# Shaping a minibinder for a Desulfovibrio deaminase

The target is the zinc-binding region of a cytidine and deoxycytidylate deaminase from Desulfovibrio. Its site combines a long N-terminal loop with a helix and neighbouring strands, where small nonpolar residues lie among charged ones.

Target sequence: MSAFRKRQDDAEQNKEDTTMSLDADELHRRHMLAAIEAAREGMLSGKGGPFGALITDPAGRVVSVACNEVLASRDCTMHAEVAALRKVGHLDLRGHTLYATGFPCVMCLGAILWSRVSTLYYCNDYAMTRAAGFDDEDFMREVGTVFGCTPSVVEEVSLPGLDIRRLALPEGAALYEEWKGLADRQLY

Starting binder, 68 residues: SLEKMAEELAEEARKLIEAIEEVENGDGETEYYDDFDNLVSAFELKVYLKMVEFELAEVLKKIAKENQ

Co-folded model of the target and the binder:
């Protein structure tokens, strides 16, 4: 879906695509791959770490794609998930799906909950992200202790308002390997 | 058909390449907007182009497999 209009063009909706029918699993895979490509483009251009996010509306249309912009924006909260949520023009994202290339940190989970997003897909688990040099396990444990919730596996957290599913793709692991090979990468 | 899909994806890629060139190499006069009236950056256009190229490659692989 690459239907974009120029400035001062009519605001006409694109026609329905006549592509072959895809099952839901293939559509989710394509959305996660787009989030991974956003992460690659952002990290290679120096905007931030190897993280991307994509949001679809209830009809499955892409409404936001973003990467980590912590370095480019000089804003420590500009994780890919936050950047993606900020681009959507709605206050209530019920029925929307967010695709995150890595399991969200506690800040981003909070933002996702506030947005009312219904479903979260993530690709890389927390252990992979920690091995890539991004470790906030103590921070997550401290927050969990305050609320009396200390799961042994972070991804097994149960949030009644958010359906969390893993969509593991080899491209996610490859993204972290590419990140680790960058000579000028900056950890934050 | 797979051939029609490939033709449509190739045309979409050409439009995205033109849009990226206009946004990056123009005099700042050309802007693109999505269905929600949000300004679409060259970054976003490049992500979409990569995904169209990926889909086209997959369709071409299927065509080649069907044709031996």
């Amino acid at each position: 879906m690459s239907a974009f209009r120029k400035r001062q063009d009519d605001a006409e909706q694109n026609k329905e695509d006549t592509t072959m029918s895809l099952d839901a699993d293939e559509l989710h895979r394509r959305h996660m791959l787009a989030a991974i490509e956003a992460a690659r483009e952002g990290m290679l251009s120096g905007k931030g770490g190897p993280f991307g996010a994509l949001i679809t509306d209830p009809a499955g249309r892409v409404v936001s794609v973003a990467c980590n912009e912590v370095l480019a924006s000089r804003d420590c909260t500009m994780h890919a998930e936050v950047a993606a949520l900020r681009k959507v023009g709605h206050l209530d994202l019920r029925g929307h799906t967010l695709y995150a290339t890595g399991f969200p940190c506690v800040m981003c989970l909070g933002a996702i909950l506030w947005s009312r997003v219904s479903t979260l897909y993530y690709c890389n688990d927390y252990a992979m992200t920690r091995a890539a040099g991004f470790d906030d396990e103590d921070f997550m444990r401290e927050v969990g202790t305050v609320f009396g919730c200390t799961p042994s596996v972070v991804e097994e957290v149960s949030l009644p308002g958010l359906d969390i599913r893993r969509l593991a793709l080899p491209e996610g692991a490859a993204l972290y390997e590419e990140w680790k090979g960058l000579a000028d990468r900056q950890l934050y | 058909s797979l051939e029609k899909m490939a033709e449509e994806l190739a045309e979409e890629a050409r439009k995205l390449i033109e849009a990226i060139e206009e946004v990056e190499n123009g005099d700042g006069e050309t802007e693109y907007y999505d269905d929600f009236d949000n300004l679409v950056s060259a970054f976003e256009l490049k992500v979409y182009l990569k995904m169209v190229e990926f889909e086209l490659a997959e369709v071409l692989k299927k065509i080649a497999k069907e044709n031996q």

All structures and effects here are computed predictions, unconfirmed by experiment. Each design replaces binder residues in the reference, the best design so far, and is compared with it. Replacements carry forward only when a design becomes the reference.

## The first helix

Q: Glu8 grazes target Thr18. What follows from changing Glu8 to Asp?

A: Predicted affinity holds about steady. The shorter Asp has no lasting target contact, suggesting that the original touch matters little.

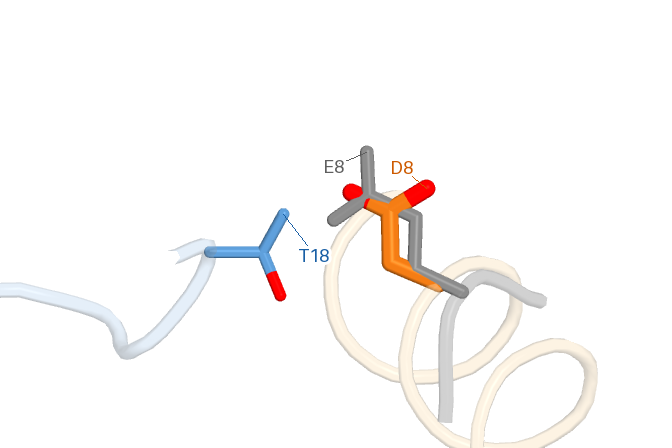
Glu8 to Asp near target Thr18, with the old side chain gray, the new one orange and target residues blue. Throughout, dashed lines are the polar contacts of just the one model drawn; the text follows the consensus of the predictions, so the two can differ.

Q: Glu12 hydrogen-bonds to the backbone of target Ser2. How does Glu12 to His fare?

A: Predicted binding is essentially unchanged, so the reference stays. His keeps the hydrogen bond, which may explain the tie, and also meets target Met1.

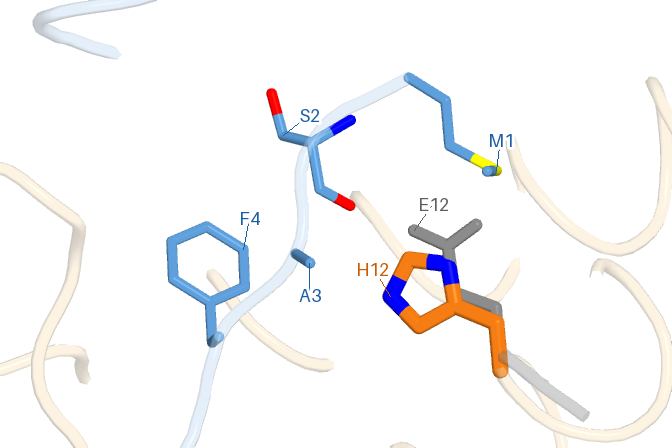
Glu12 to His beside target Met1, Ser2 and Phe4.

## The connecting loop and second helix

Q: Loop residue Phe36 rests on target Val63, and Met51 in the second helix lies against target Leu33, Ala34 and Glu37. What about Phe36 to Asn with Met51 to Leu?

A: The pair is predicted to weaken binding, and the binder cannot be placed reliably. Losing an aromatic ring or Met's flexible reach could each cost nonpolar contact.

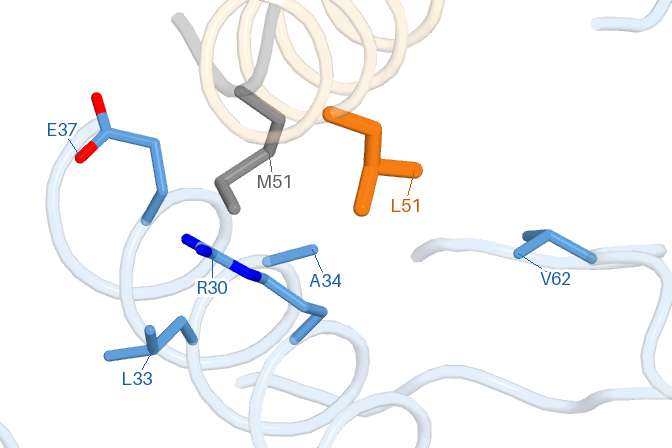
Met51 to Leu among target Leu33, Ala34 and Glu37.

Q: Glu58, farther along the second helix, has no regular target partner. What does Glu58 to Val do?

A: Predicted affinity rises sharply, and this becomes the reference. Val settles against target Leu22, probably a better match for a nonpolar side chain than for a carboxylate. The binder also shifts, bringing its Met51 against target Arg30 and Val62, and its Phe54 against target Glu26.

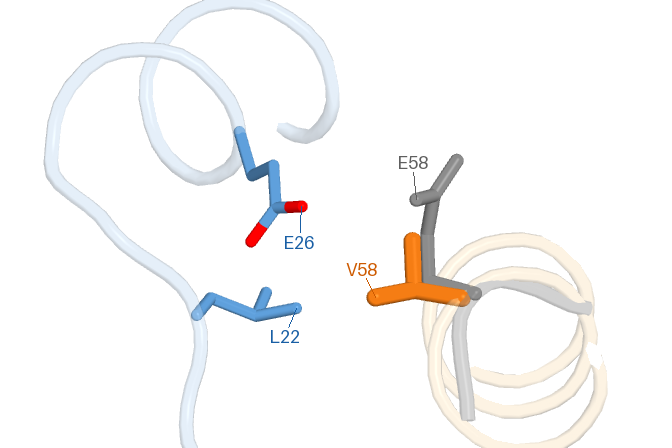
Glu58 to Val near target Leu22 and Glu26, with the old binder laid onto the new pose.

Q: Tyr33 in the loop shares a backbone hydrogen bond with target Arg5, while Val47 in the second helix contacts target Ala34, Ala38 and Val65. Suppose we change Tyr33 to His and Val47 to Trp?

A: Predicted affinity falls steeply, leaving no dependable pose. Trp may be too bulky for this patch, though His could also disturb the loop.

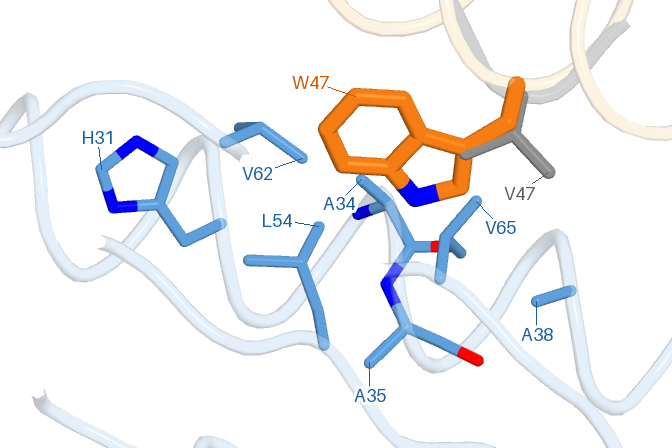
Val47 to Trp, overlaid on the earlier pose, near target Ala34, Ala38 and Val65.

Q: Lys62, late in the second helix, hydrogen-bonds to the backbone of target Ser21 and forms a salt bridge with target Glu26. How does Lys62 to Arg compare?

A: It is predicted to weaken binding greatly, and the placement becomes uncertain. Arg keeps the positive charge, so the contacts offer no clear explanation.

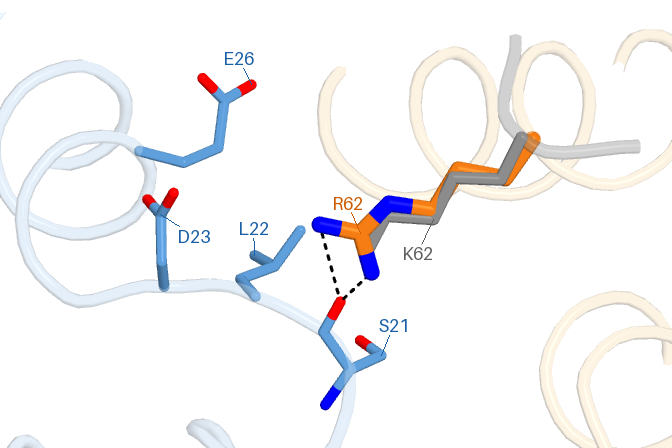
Lys62 to Arg beside target Ser21 and Glu26.

Q: In the loop, Asp34 touches target Phe4 and Asp37 pairs with target Arg5. What comes of Asp34 to Met with Asp37 to Tyr?

A: Predicted affinity falls a long way, and no trustworthy complex emerges. Tyr cannot supply the salt bridge to target Arg5, a plausible cost, although Met may contribute.

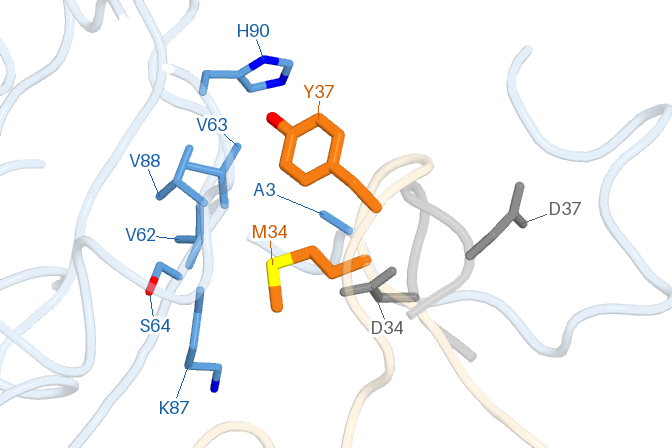
Asp34 to Met and Asp37 to Tyr, with target Ala3, Val63 and Lys87.

Q: Lys15 in the first helix makes no sustained target contact, whereas loop residue Tyr32 lies along target Phe4, Arg5 and Lys6. What happens with Lys15 to Ile and Tyr32 to Asn?

A: Together they are predicted to weaken binding severely, with the pose unresolved. Asn probably cannot cover what the ring does, but the effect of Ile is not separated.

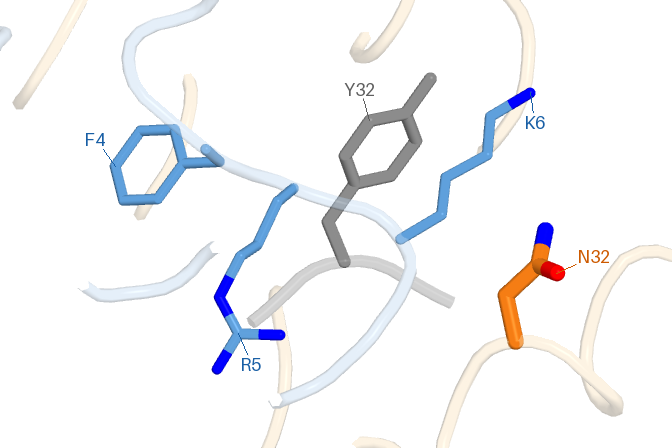
Tyr32 to Asn, overlaid on the earlier pose, beside target Phe4, Arg5 and Lys6.

Q: Glu8 now lacks a steady partner, and Val47 sits against target Ala34, Ala38 and Val65. Where do Glu8 to Pro and Val47 to Ile lead?

A: Predicted affinity falls heavily, and the binder's position is unclear. Pro may disrupt the first helix, or Ile's extra carbon may crowd a close fit.

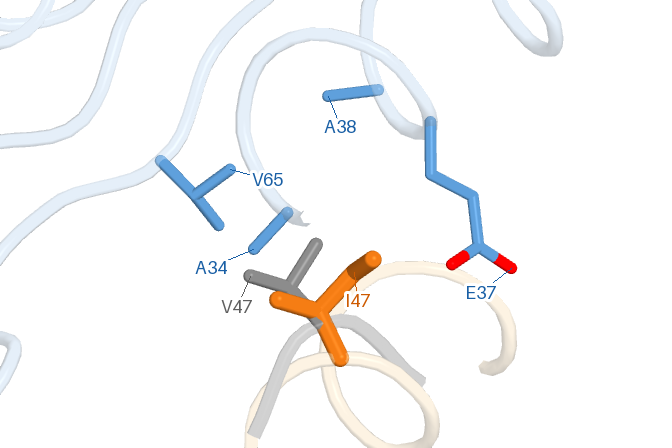
Val47 to Ile among target Ala34, Ala38 and Val65.

Q: Tyr32 covers target Phe4 through Lys6, and Glu55 in the second helix forms a salt bridge with target Arg30. What of Tyr32 to Lys with Glu55 to Lys?

A: This design is predicted to weaken binding greatly and has no reliable arrangement. Losing the ring and facing target Arg30 with a like charge are both possible causes.

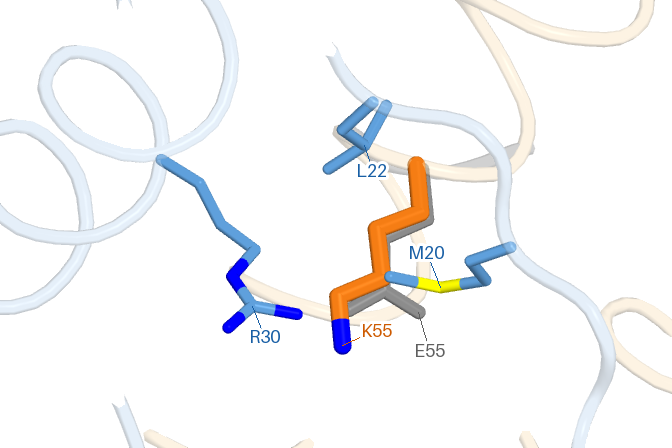
Glu55 to Lys, overlaid on the earlier pose, near target Met20, Leu22 and Arg30.

Q: Met51 touches target Arg30, Ala34 and Val62, and Glu55 pairs with that same arginine. How do Met51 to Val and Glu55 to Asp perform?

A: Predicted affinity falls far below that of the reference, without a settled pose. Both side chains shorten, and the beta-branched Val may also suit the helix poorly.

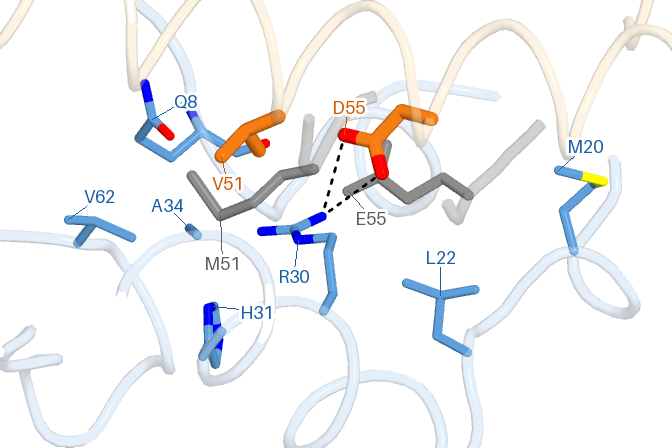
Met51 to Val and Glu55 to Asp near target Arg30, Ala34 and Val62.

Q: Loop residue Glu31 brushes target Arg5 and Lys6, while Tyr32 lies against both and target Phe4. What results from Glu31 to Gln with Tyr32 to Gly?

A: The replacements are predicted to weaken binding drastically, leaving the placement in doubt. Gly removes the ring and may loosen the loop, though the lost charge could matter too.

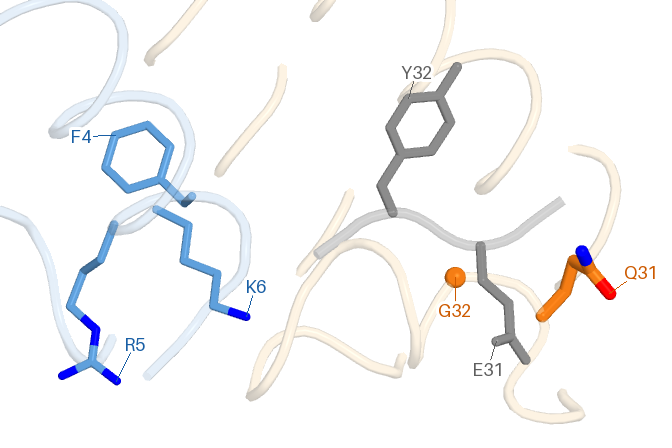
Glu31 to Gln and Tyr32 to Gly beside target Phe4, Arg5 and Lys6.

## Along the target's helix and its flanking loops

Q: Glu8 still has no stable contact, and Glu55 bridges to target Arg30. What if we combine Glu8 to Ala with Glu55 to Asp?

A: Predicted affinity rises, and both replacements enter the reference. Asp keeps the salt bridge and meets target Met20, as do binder Met5, Val58 and Val59. Ala skims target Glu16 and Thr18, while binder Lys62 loses its bridge to target Glu26. The smaller side chains may let the target's loop approach. Since Asp is tolerated here, Met51 to Val looks the likelier cause of the earlier loss.

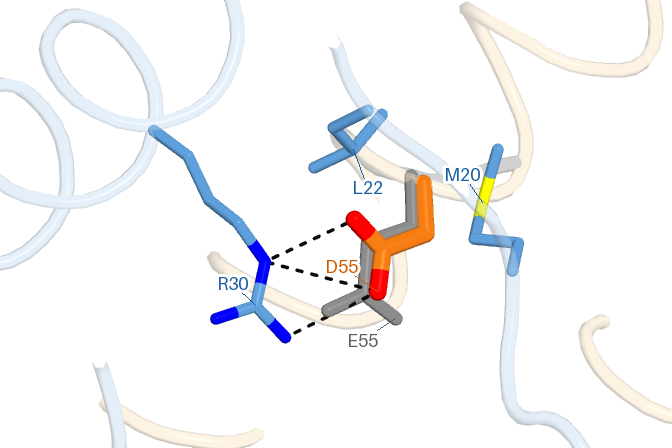
Glu55 to Asp with target Met20, Leu22 and Arg30.

Q: Glu44, early in the second helix, forms a salt bridge with target Lys87. Does Glu44 to Asp matter?

A: Predicted affinity hardly moves, and Glu stays. Asp only just reaches target Lys87, so this bridge seems to contribute little.

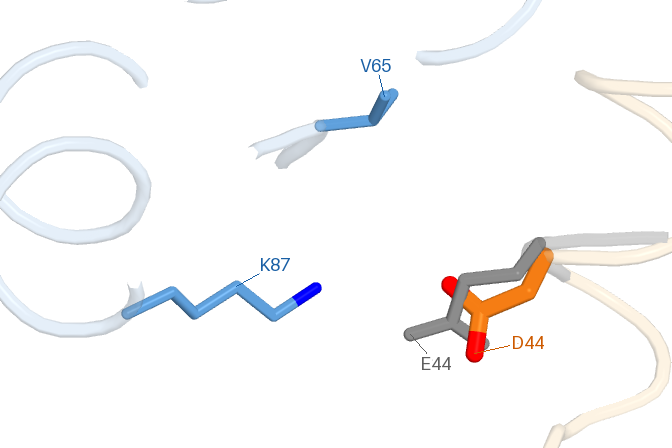
Glu44 to Asp near target Val65 and Lys87.

Q: Lys46 pairs with target Glu41, and its helix neighbour Val47 fits against target Ala34, Ala38 and Val65. How about Lys46 to His with Val47 to Leu?

A: Predicted affinity falls sharply, and no credible pose remains. Mostly neutral His would probably give up the salt bridge, and Leu may be the wrong shape for the patch.

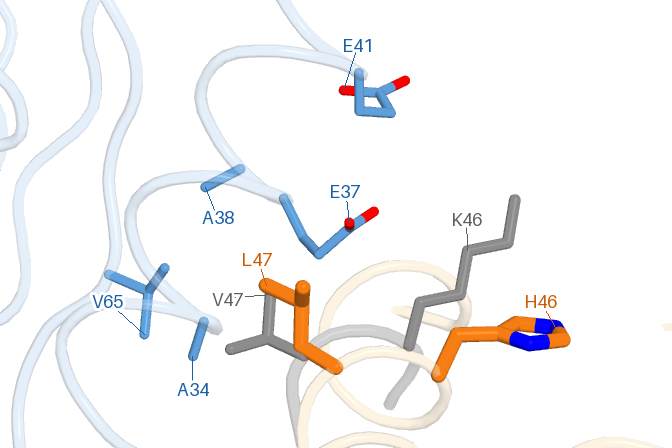
Lys46 to His and Val47 to Leu near target Ala38, Glu41 and Val65.

Q: Loop residue Val40 contacts target Phe4, and Lys62 now only grazes target Ser21. What do Val40 to Leu and Lys62 to Arg bring?

A: They are predicted to strengthen binding, and both carry forward. Leu stays on target Phe4, while Arg hydrogen-bonds to the backbone of target Ser21 and restores the bridge to target Glu26. Binder Glu31 gains a backbone hydrogen bond with target Arg7, and binder Phe36 meets target Val63. Target Phe4 gains binder Glu12 but loses binder Asp34 and Tyr48. Given its poor earlier showing alone, Arg may depend on Leu40 or the intervening replacements.

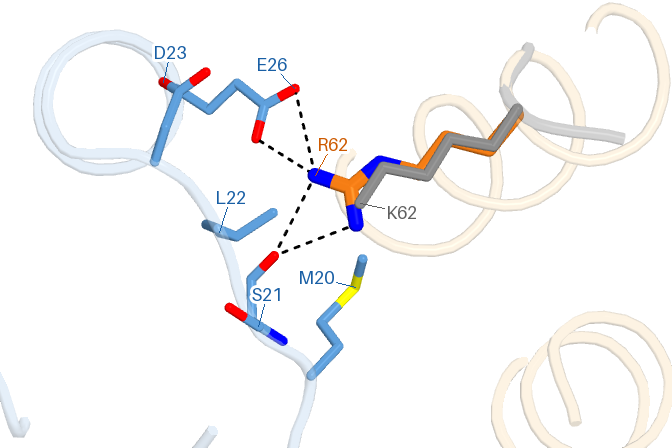
Lys62 to Arg among target Met20, Ser21 and Glu26.

Q: Tyr48 in the second helix lightly touches target Val62, while Met51 spans target Arg30, Ala34 and Val62. What is the effect of Tyr48 to Met with Met51 to Val?

A: Predicted affinity falls steeply. Met48 reaches target Phe4, but Val51 retains only target Arg30. Binder Phe36 leaves target Val63, and binder Asp55 loses its packing against target Arg30. Val seems too short to span helix and strand sides of the site, though Met48 may share responsibility.

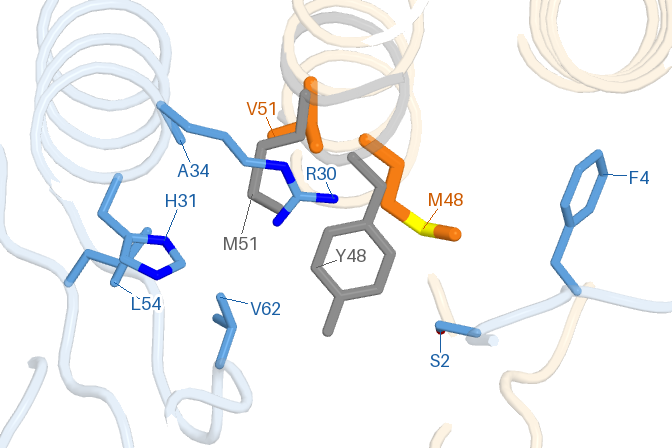
Tyr48 to Met and Met51 to Val near target Phe4, Arg30, Ala34 and Val62.

## The whole interface

The best design carries Glu8 to Ala, Val40 to Leu, Glu55 to Asp, Glu58 to Val and Lys62 to Arg. Its interface is confidently modelled, and its predicted binding is far stronger than the start's.

Final sequence: SLEKMAEALAEEARKLIEAIEEVENGDGETEYYDDFDNLLSAFELKVYLKMVEFDLAVVLKRIAKENQ

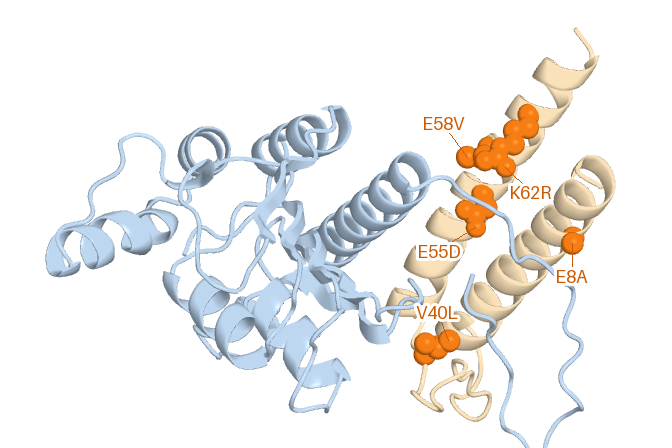
The final complex, with the target pale blue, the binder pale orange and side chains that differ from the start as orange spheres.

The predictions favor nonpolar cover for target Met20 and Leu22, above all from binder Val58, the only replacement to help on its own. Along the binder's second helix they favor compact Val47, long and flexible Met51, an acid at 55 facing target Arg30, and positive charges at 46 and 62 facing target Glu41 and Glu26. The choice of Lys or Arg at 62 appears to depend on context. In the binder's loop they favor aromatic rings at 32, 33 and 36, Asp37 opposite target Arg5, and an aliphatic residue at 40 against target Phe4.

They disfavor enlarging binder Val47, shortening Met51, removing the Tyr32 ring, reversing the charge at 55 and putting Pro in the first helix, although each of these cautions rests on paired replacements.